# Minibinder variants against a CRP/FNR family transcriptional regulator

The target was the CRP/FNR family transcriptional regulator (anaerobic regulatory protein) from Alphaproteobacteria.

Target sequence: MSAPSRSPDLRAALAAAAPDWPDALREVVAANGSLLRRTDGQRMFSPGDACQGFVVMLSGVVRVEHMGATGRSVVLYRVGPGDTCVMTTSCLVTGGAYRAWGYAEGDIEALALSPATFQRLLAENEPFRSMALGVFATRIRELVEVIDELLLHRVDLRLAAWLAEAGPEVAATHQAIAGELGTAREVVSRILKEFERRGWIALARGAVAVRDAAALRGFAAQR

Starting binder sequence: SNREFKEIGKLFDRAVELIKKLGPSEEDFKRLKEKQKRFHENYTFENLLEWLELAIKLYVDYE

Computed backbone of the complex, before any changes:
Amino acid sequence: MSAPSRSPDLRAALAAAAPDWPDALREVVAANGSLLRRTDGQRMFSPGDACQGFVVMLSGVVRVEHMGATGRSVVLYRVGPGDTCVMTTSCLVTGGAYRAWGYAEGDIEALALSPATFQRLLAENEPFRSMALGVFATRIRELVEVIDELLLHRVDLRLAAWLAEAGPEVAATHQAIAGELGTAREVVSRILKEFERRGWIALARGAVAVRDAAALRGFAAQR
Amino acid sequence: SNREFKEIGKLFDRAVELIKKLGPSEEDFKRLKEKQKRFHENYTFENLLEWLELAIKLYVDYE
């Protein structure tokens, strides 16, 4: 036996990292977990790796990345102290392999539960089940926010392209333009004001005058 | 609890709406809708996670 199975500091570390957890949840997780350490930049998991266990962060950050269709890495989310990784939880529940990369940002400490222990706690411990469900709710909310921001960015590219093609004089309300782009009037108004600030358009009542179609096309071509 | 799953279901519905705007193929979006329906019919961690994994994949593929 080369290492102790549990440090006496795990309860204190969980109390600092997860102060909002019920005491009973922290006790169960601390009693069943072991300490995991990684250094800055270390890869924690990669796609296809067998599930290693459930992880609760005590200190440091894990950056979770996925490979997009273009082969570029996309950061999905970061996991900080008191948080758990949805990818490791999903892998354990579905019985599959990891589907993303995880990297340490700075030195990290985490509490790890074996797959067997995770499954047992999920089946038998209501506070643990509730915590796991909250992790998923948080990650879904974050996905919604990321997609919403992505769509806002793409709306500005699409609006620029639409204006460049529809100009030099566009007789349309902001509401009508929003309908064309499948977005909210407030989003269109915000973007049009930014384009006016850049000198690409001039705004008038019920109309948009295109001042610099080449700039709008250039902006629309970026991705 | 069923209450917690119902709250997550609202987030599901919002996320499906947003993913549709990313312009996925009809086949990809149909699969997402099938998992959405399955989750609303049976609140389990497995159904939740199968949907979430597909949703993340579609976000990454169509972003």

All structures and changes in binding described here were computed rather than measured.

1. Ile19Val, in the binder's first helix, sharply decreased predicted affinity relative to the starting design, which served as the template. Ile19 had rested against target Ile147, and with valine there the binder could not be placed reliably. Valine is only one carbon smaller, so the reach of this side chain probably mattered. The change was dropped.

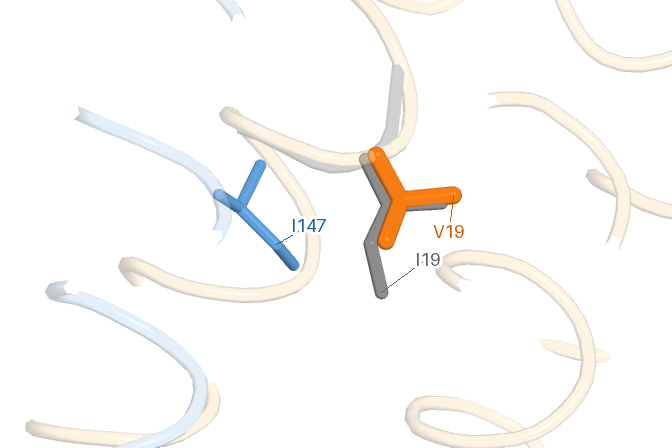
Ile19Val overlaid on the template's pose near target Ile147, with the old side chain in gray, the new one in orange and the target in blue. Only one of the repeated predictions is pictured each time, with dashes for its possible hydrogen bonds; the text follows the consensus of the predictions, so the two can differ.

2. When Leu18Phe in the first helix was introduced with Phe45Val and Leu49Glu in the third, the predicted verdict was severe impairment. Leu18 had met target Val144, Ile147, Asp148 and Leu151; Phe45 had covered target Leu122, Ala132, Leu133 and Phe136; and Leu49 had faced target Ser90, Val93 and Phe136. No dependable complex emerged. Crowding, lost aromatic surface or a charge in a largely nonpolar patch could each have contributed. The template stayed.

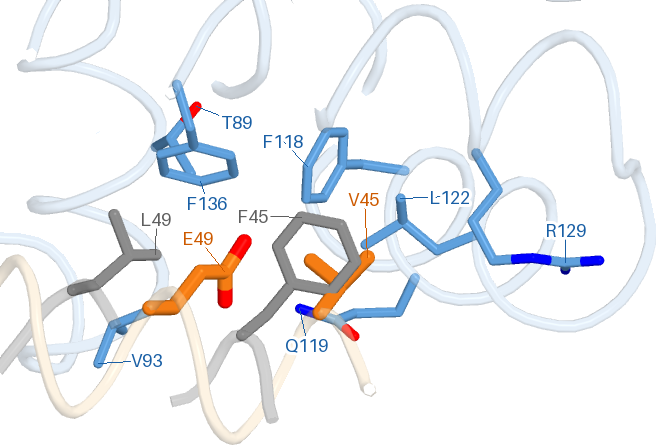
Leu49Glu and Phe45Val, with target residues including Val93, Leu122, Arg129 and Phe136.

3. Leu11Ile, when placed in the template's first helix, left predicted binding about where it was. Leucine had contacted target Ala137 and Ile140, whereas isoleucine contacted Ile140 and Arg141. The position seemed to accept either branching pattern in a hydrophobic side chain of this size. Leu11 was retained.

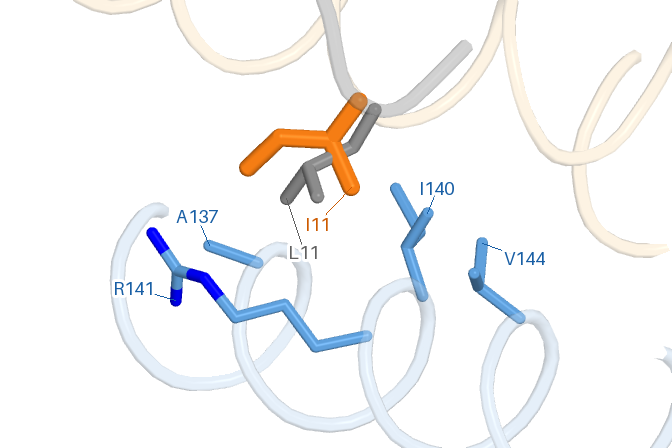
Leu11Ile beside target Ala137, Ile140, Arg141 and Val144.

4. When Leu11Met, Ala15Ile and Leu18Tyr were introduced along the first helix, the modelled complex was far weaker. Leu11 had lain against target Ala137 and Ile140, Ala15 had grazed target Val144, and Leu18 had sat among target Val144, Ile147, Asp148 and Leu151. The variant's placement was uncertain. Bulkier side chains may have held the helix off the target, although no single change could be blamed. None was kept.

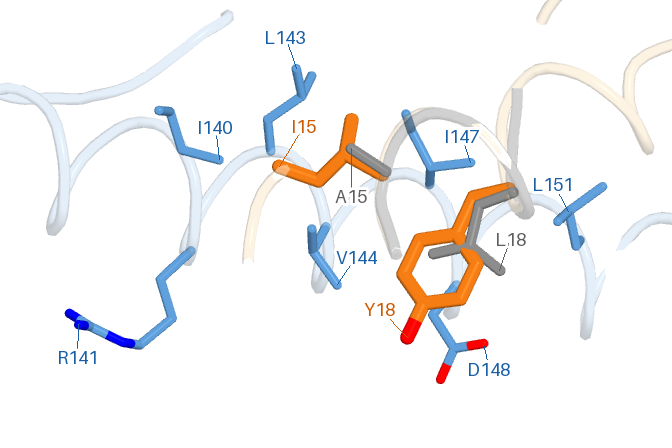
Leu18Tyr and Ala15Ile overlaid on the template's pose, with target residues including Ile140, Val144, Ile147 and Leu151.

5. Per the model, binding after Leu22Val moved downward, and the template stayed. Leu22, late in the first helix, had touched target Ile147 and Leu151, while the variant gave no trustworthy arrangement. Valine is shorter than leucine and less suited to a helix, and either property might have loosened this hydrophobic contact.

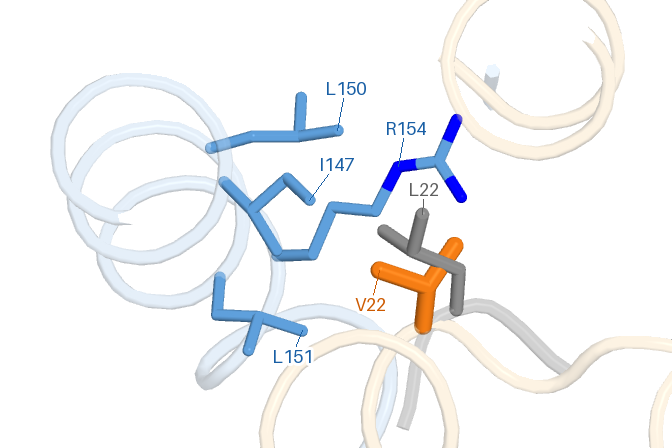
Leu22Val near target Ile147, Leu150, Leu151 and Arg154.

6. In silico, the affinity of the variant combining Lys21Leu, Leu22Phe and Glu63Asp declined steeply. Lys21 had leaned on target Leu151, Leu22 on target Ile147 and Leu151, and the terminal Glu63 had formed a backbone hydrogen bond with target Arg223. The new contacts could not be established. A poor fit at position 22 would agree with the preceding variant, but the effects were not separated. All three changes were discarded.

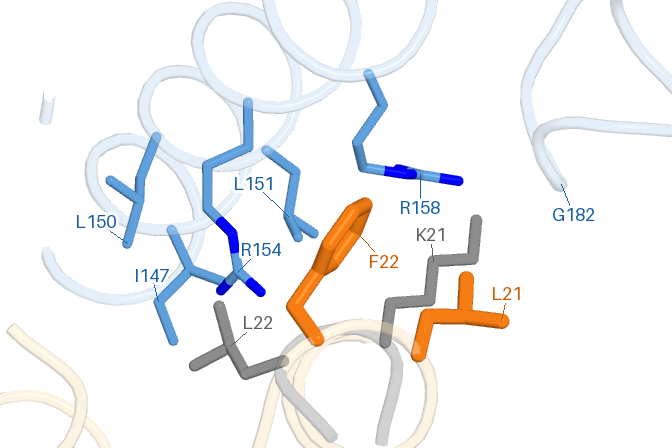
Leu22Phe and Lys21Leu overlaid on the template's pose, with target residues including Ile147, Leu150, Leu151 and Arg154.

7. Following Ile8Tyr, Arg14Trp and Leu48Glu, predicted affinity decreased greatly. In the first helix, Ile8 had contacted target Leu133 and Ala137, and Arg14 had lain along target Val144 while forming a salt bridge with target Asp148. In the third, Leu48 had met target Phe136. The variant had no well-defined binding mode, perhaps because of oversized rings, the missing salt bridge or a carboxylate facing a hydrophobic residue. The template was unchanged.

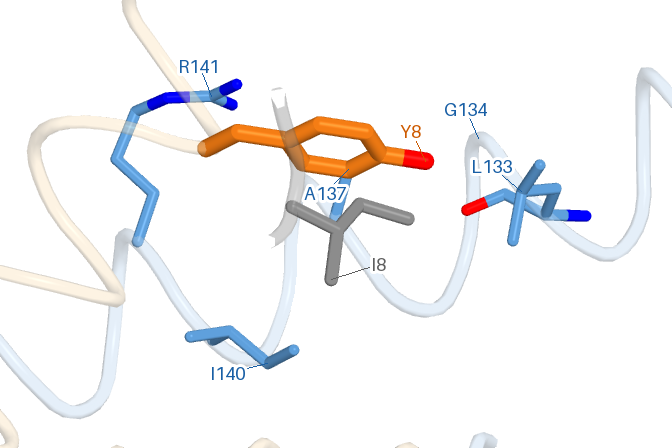
Ile8Tyr overlaid on the template's pose near target Leu133, Gly134, Ala137, Ile140 and Arg141.

8. With Leu52Phe in the third helix, the predicted verdict was a large improvement. Leucine had only skimmed target Val86, Phe136, Ile140 and Leu143. Phenylalanine settled against target Val86, Arg139 and Ile140, and binder Ile56 gained contact with target Leu143. The ring apparently filled a mostly hydrophobic space that leucine had left partly empty. This variant became the template.

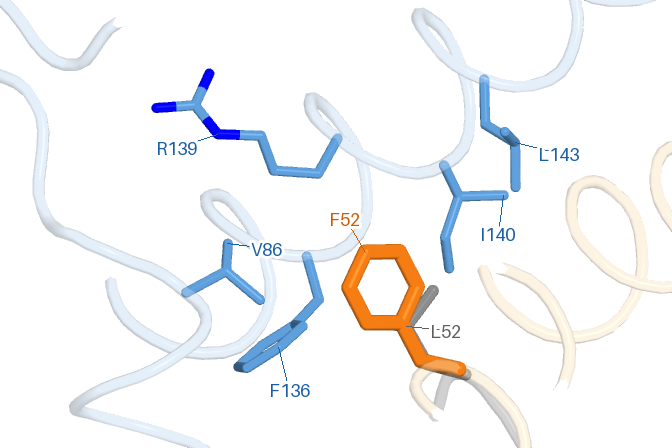
Leu52Phe among target Val86, Phe136, Arg139, Ile140 and Leu143.

9. Phe5Ile, placed early in the first helix, shifted predicted binding very unfavorably. Phenylalanine had pressed against target Leu133, which isoleucine scarcely reached. Binder Glu7 gained a salt bridge with target Arg141, and binder Leu11 gained contact with target Ile140 and Arg141, but these seemingly could not make up for losing the ring. Phe5 stayed.

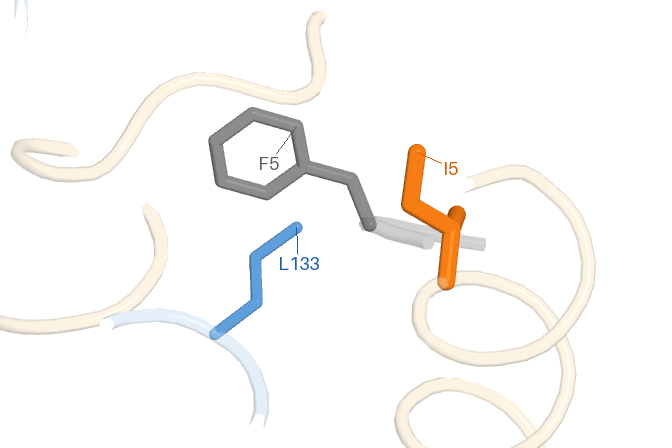
Phe5Ile beside target Leu133.

10. When Glu63Met was introduced at the binder's C terminus, the modelled complex was about as tight as before. In this template Glu63 formed a salt bridge with target Arg72. Methionine lay against target Val74 instead, and binder Glu46 picked up target Val93. The exchange of a charged contact for nonpolar ones appeared roughly even, and it was not carried forward.

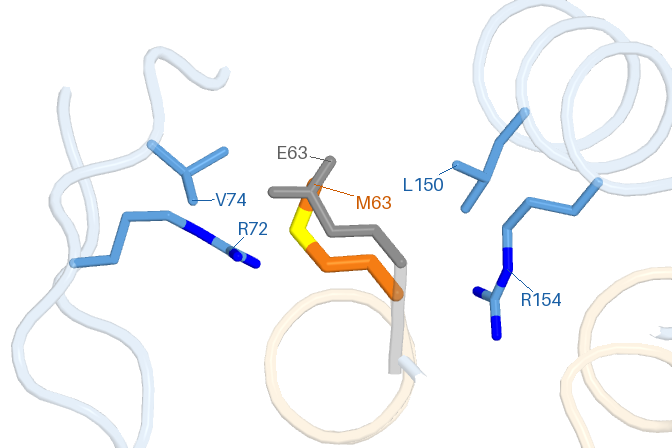
Glu63Met near target Arg72, Val74, Leu150 and Arg154.

11. Per the model, binding after Ser1Met moved far downward. The N-terminal serine had just brushed target Leu133, whereas methionine made fuller contact with target Arg129 and Leu133. These contacts did not explain the loss, and they showed that touching more of the target need not improve a prediction. Ser1 was kept.

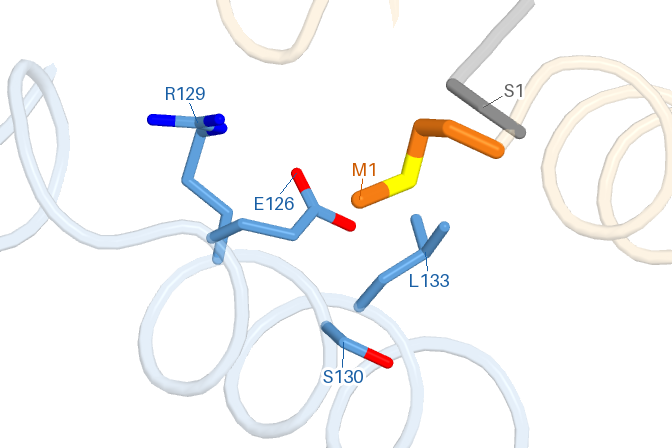
Ser1Met near target Glu126, Arg129, Ser130 and Leu133.

12. In silico, the Glu53Leu variant's affinity declined sharply relative to the template. Glu53, in the third helix, had made a hydrogen bond to target Ser90 and a salt bridge with Arg99 in a target loop. Leucine touched target Met87 and Arg99 but could form neither bond. Binder Phe12, Leu22 and Ile56 also lost contact with target Ile140, Leu150 and Leu143, respectively, suggesting that the binder sat less well in this background. The change was set aside.

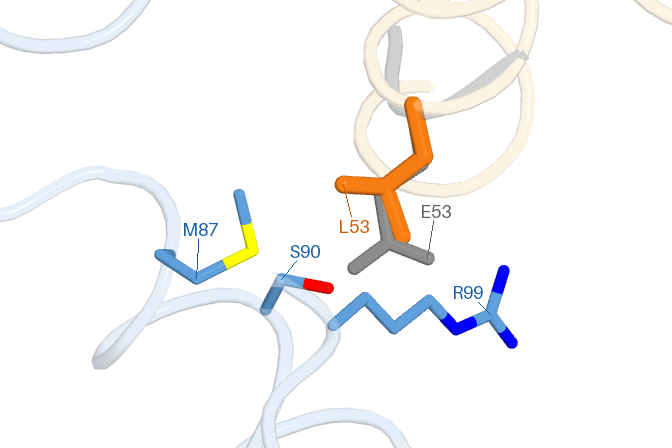
Glu53Leu beside target Met87, Ser90 and Arg99.

13. Following Phe5Leu, predicted affinity decreased greatly, and the template stayed. Leucine preserved the contact with target Leu133, although the salt bridge between binder Arg14 and target Asp148 disappeared. Since isoleucine had also fared poorly, position 5 probably needed the size or flat face of phenylalanine in addition to its hydrophobicity.

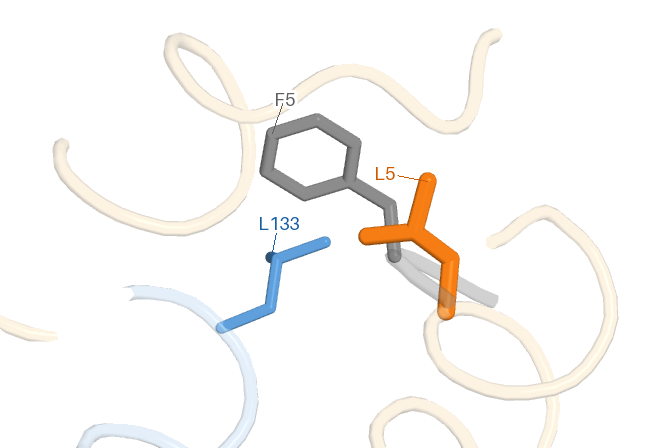
Phe5Leu beside target Leu133.

14. With Leu49Ala in the third helix, the computed verdict was a large improvement. Leucine had contacted target Ser90, Val93 and Phe136, and alanine kept Ser90 and Phe136. Binder Leu11 gained target Ile140 and Arg141, and binder Ile56 gained target Met87, while binder Leu22 lost target Leu150. A small, helix-favoring residue may have let the binder seat better against the target. This variant became the template.

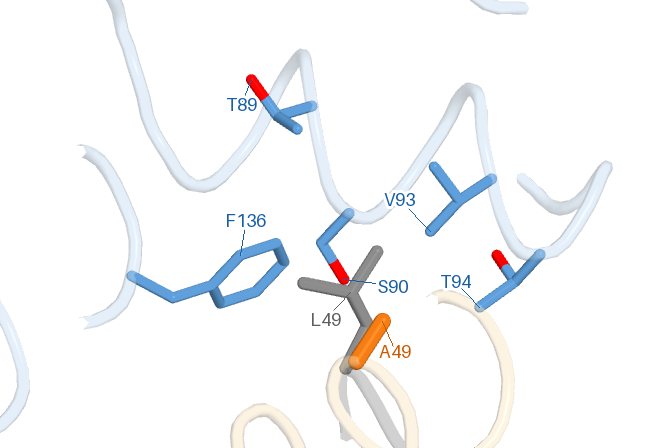
Leu49Ala among target Thr89, Ser90, Val93, Thr94 and Phe136.

15. Glu4Gln, Glu53Leu and Glu63Arg, placed together in the template, shifted predicted binding favorably. In the first helix, Gln4 removed a negative charge near target Glu126, kept the hydrogen bond to target Ser130 and added one to that residue's backbone. Leu53 gave up the polar bonds to target Ser90 and Arg99 but lay against both residues and target Met87. Arg63 rested on target Val74, which Glu63 had hardly reached in this template. No change could be credited individually. Glu53Leu alone had been harmful, so either its companions outweighed its cost or the new background, including nearby Ala49, suited it better. All three were carried forward.

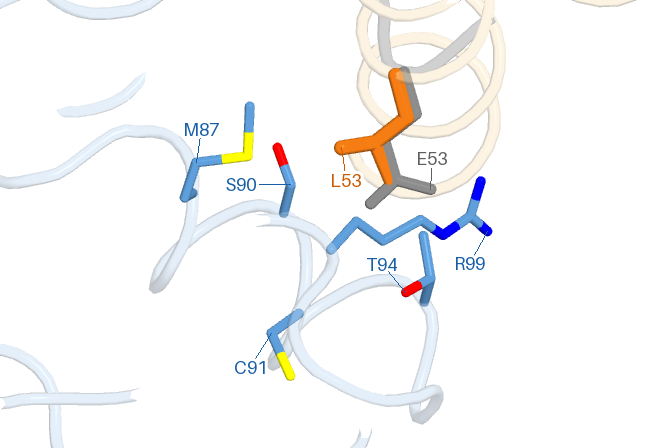
Glu53Leu among target Met87, Ser90, Cys91, Thr94 and Arg99.

16. When Val60Ile was introduced late in the third helix, the modelled complex was essentially no different in strength. Valine had contacted the target strand residues His66 and Val74, and isoleucine also reached target Leu76. The extra carbon seemed to fit without offering an advantage, so Val60 remained.

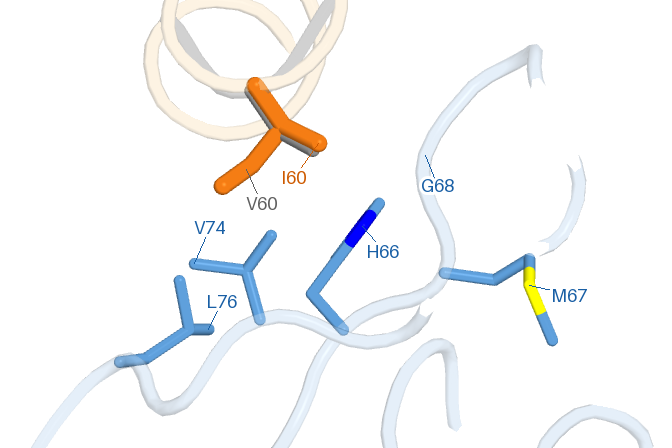
Val60Ile near target His66, Met67, Gly68, Val74 and Leu76.

The best design overall was variant 15, which carried Glu4Gln, Leu49Ala, Leu52Phe, Glu53Leu and Glu63Arg. It was predicted to bind far better than the start, and its interface was modelled with confidence.

Final binder sequence: SNRQFKEIGKLFDRAVELIKKLGPSEEDFKRLKEKQKRFHENYTFENLAEWFLLAIKLYVDYR

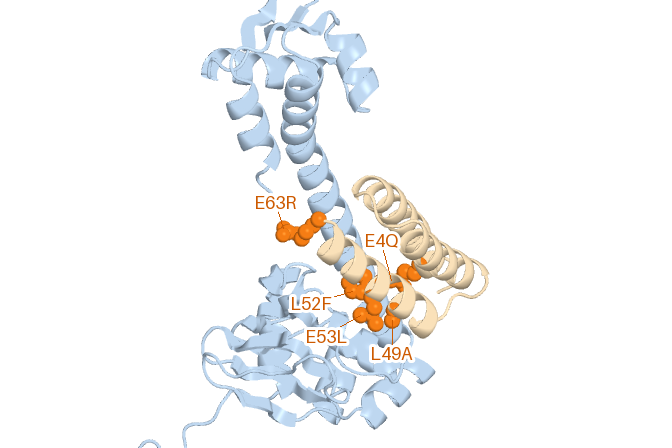
The whole final complex, with the target in pale blue, the binder in pale orange and the side chains that differ from the start as orange spheres.

The predictions favored a largely hydrophobic face built from the binder's first and third helices. On the first, Phe5, Ile8, Leu11, Phe12, Leu18, Ile19 and Leu22 followed the target's helical surface from Leu133 to Leu151. On the third, Phe45 covered the patch around target Leu122 and Leu133, Leu48 met target Phe136, and Ile56 and Tyr59 gathered around target Leu143. The clearest gains came from matching size to the site, with an aromatic ring at binder position 52 between target Val86 and Ile140, and a small alanine at position 49 against target Ser90 and Phe136.

A neutral hydrogen-bonding residue at binder position 4, leucine at 53 and arginine at 63 were favored only as a set, in a design that already had Ala49. Isoleucine at 11 or 60 and methionine at 63 were tolerated without benefit. The predictions argued against replacing Phe5 with a branched aliphatic residue, shortening Ile19 or Leu22 to valine, putting methionine at position 1, or introducing Leu53 alone beside Leu49. They also disfavored combinations that added bulk along the first helix or placed glutamate against target Phe136.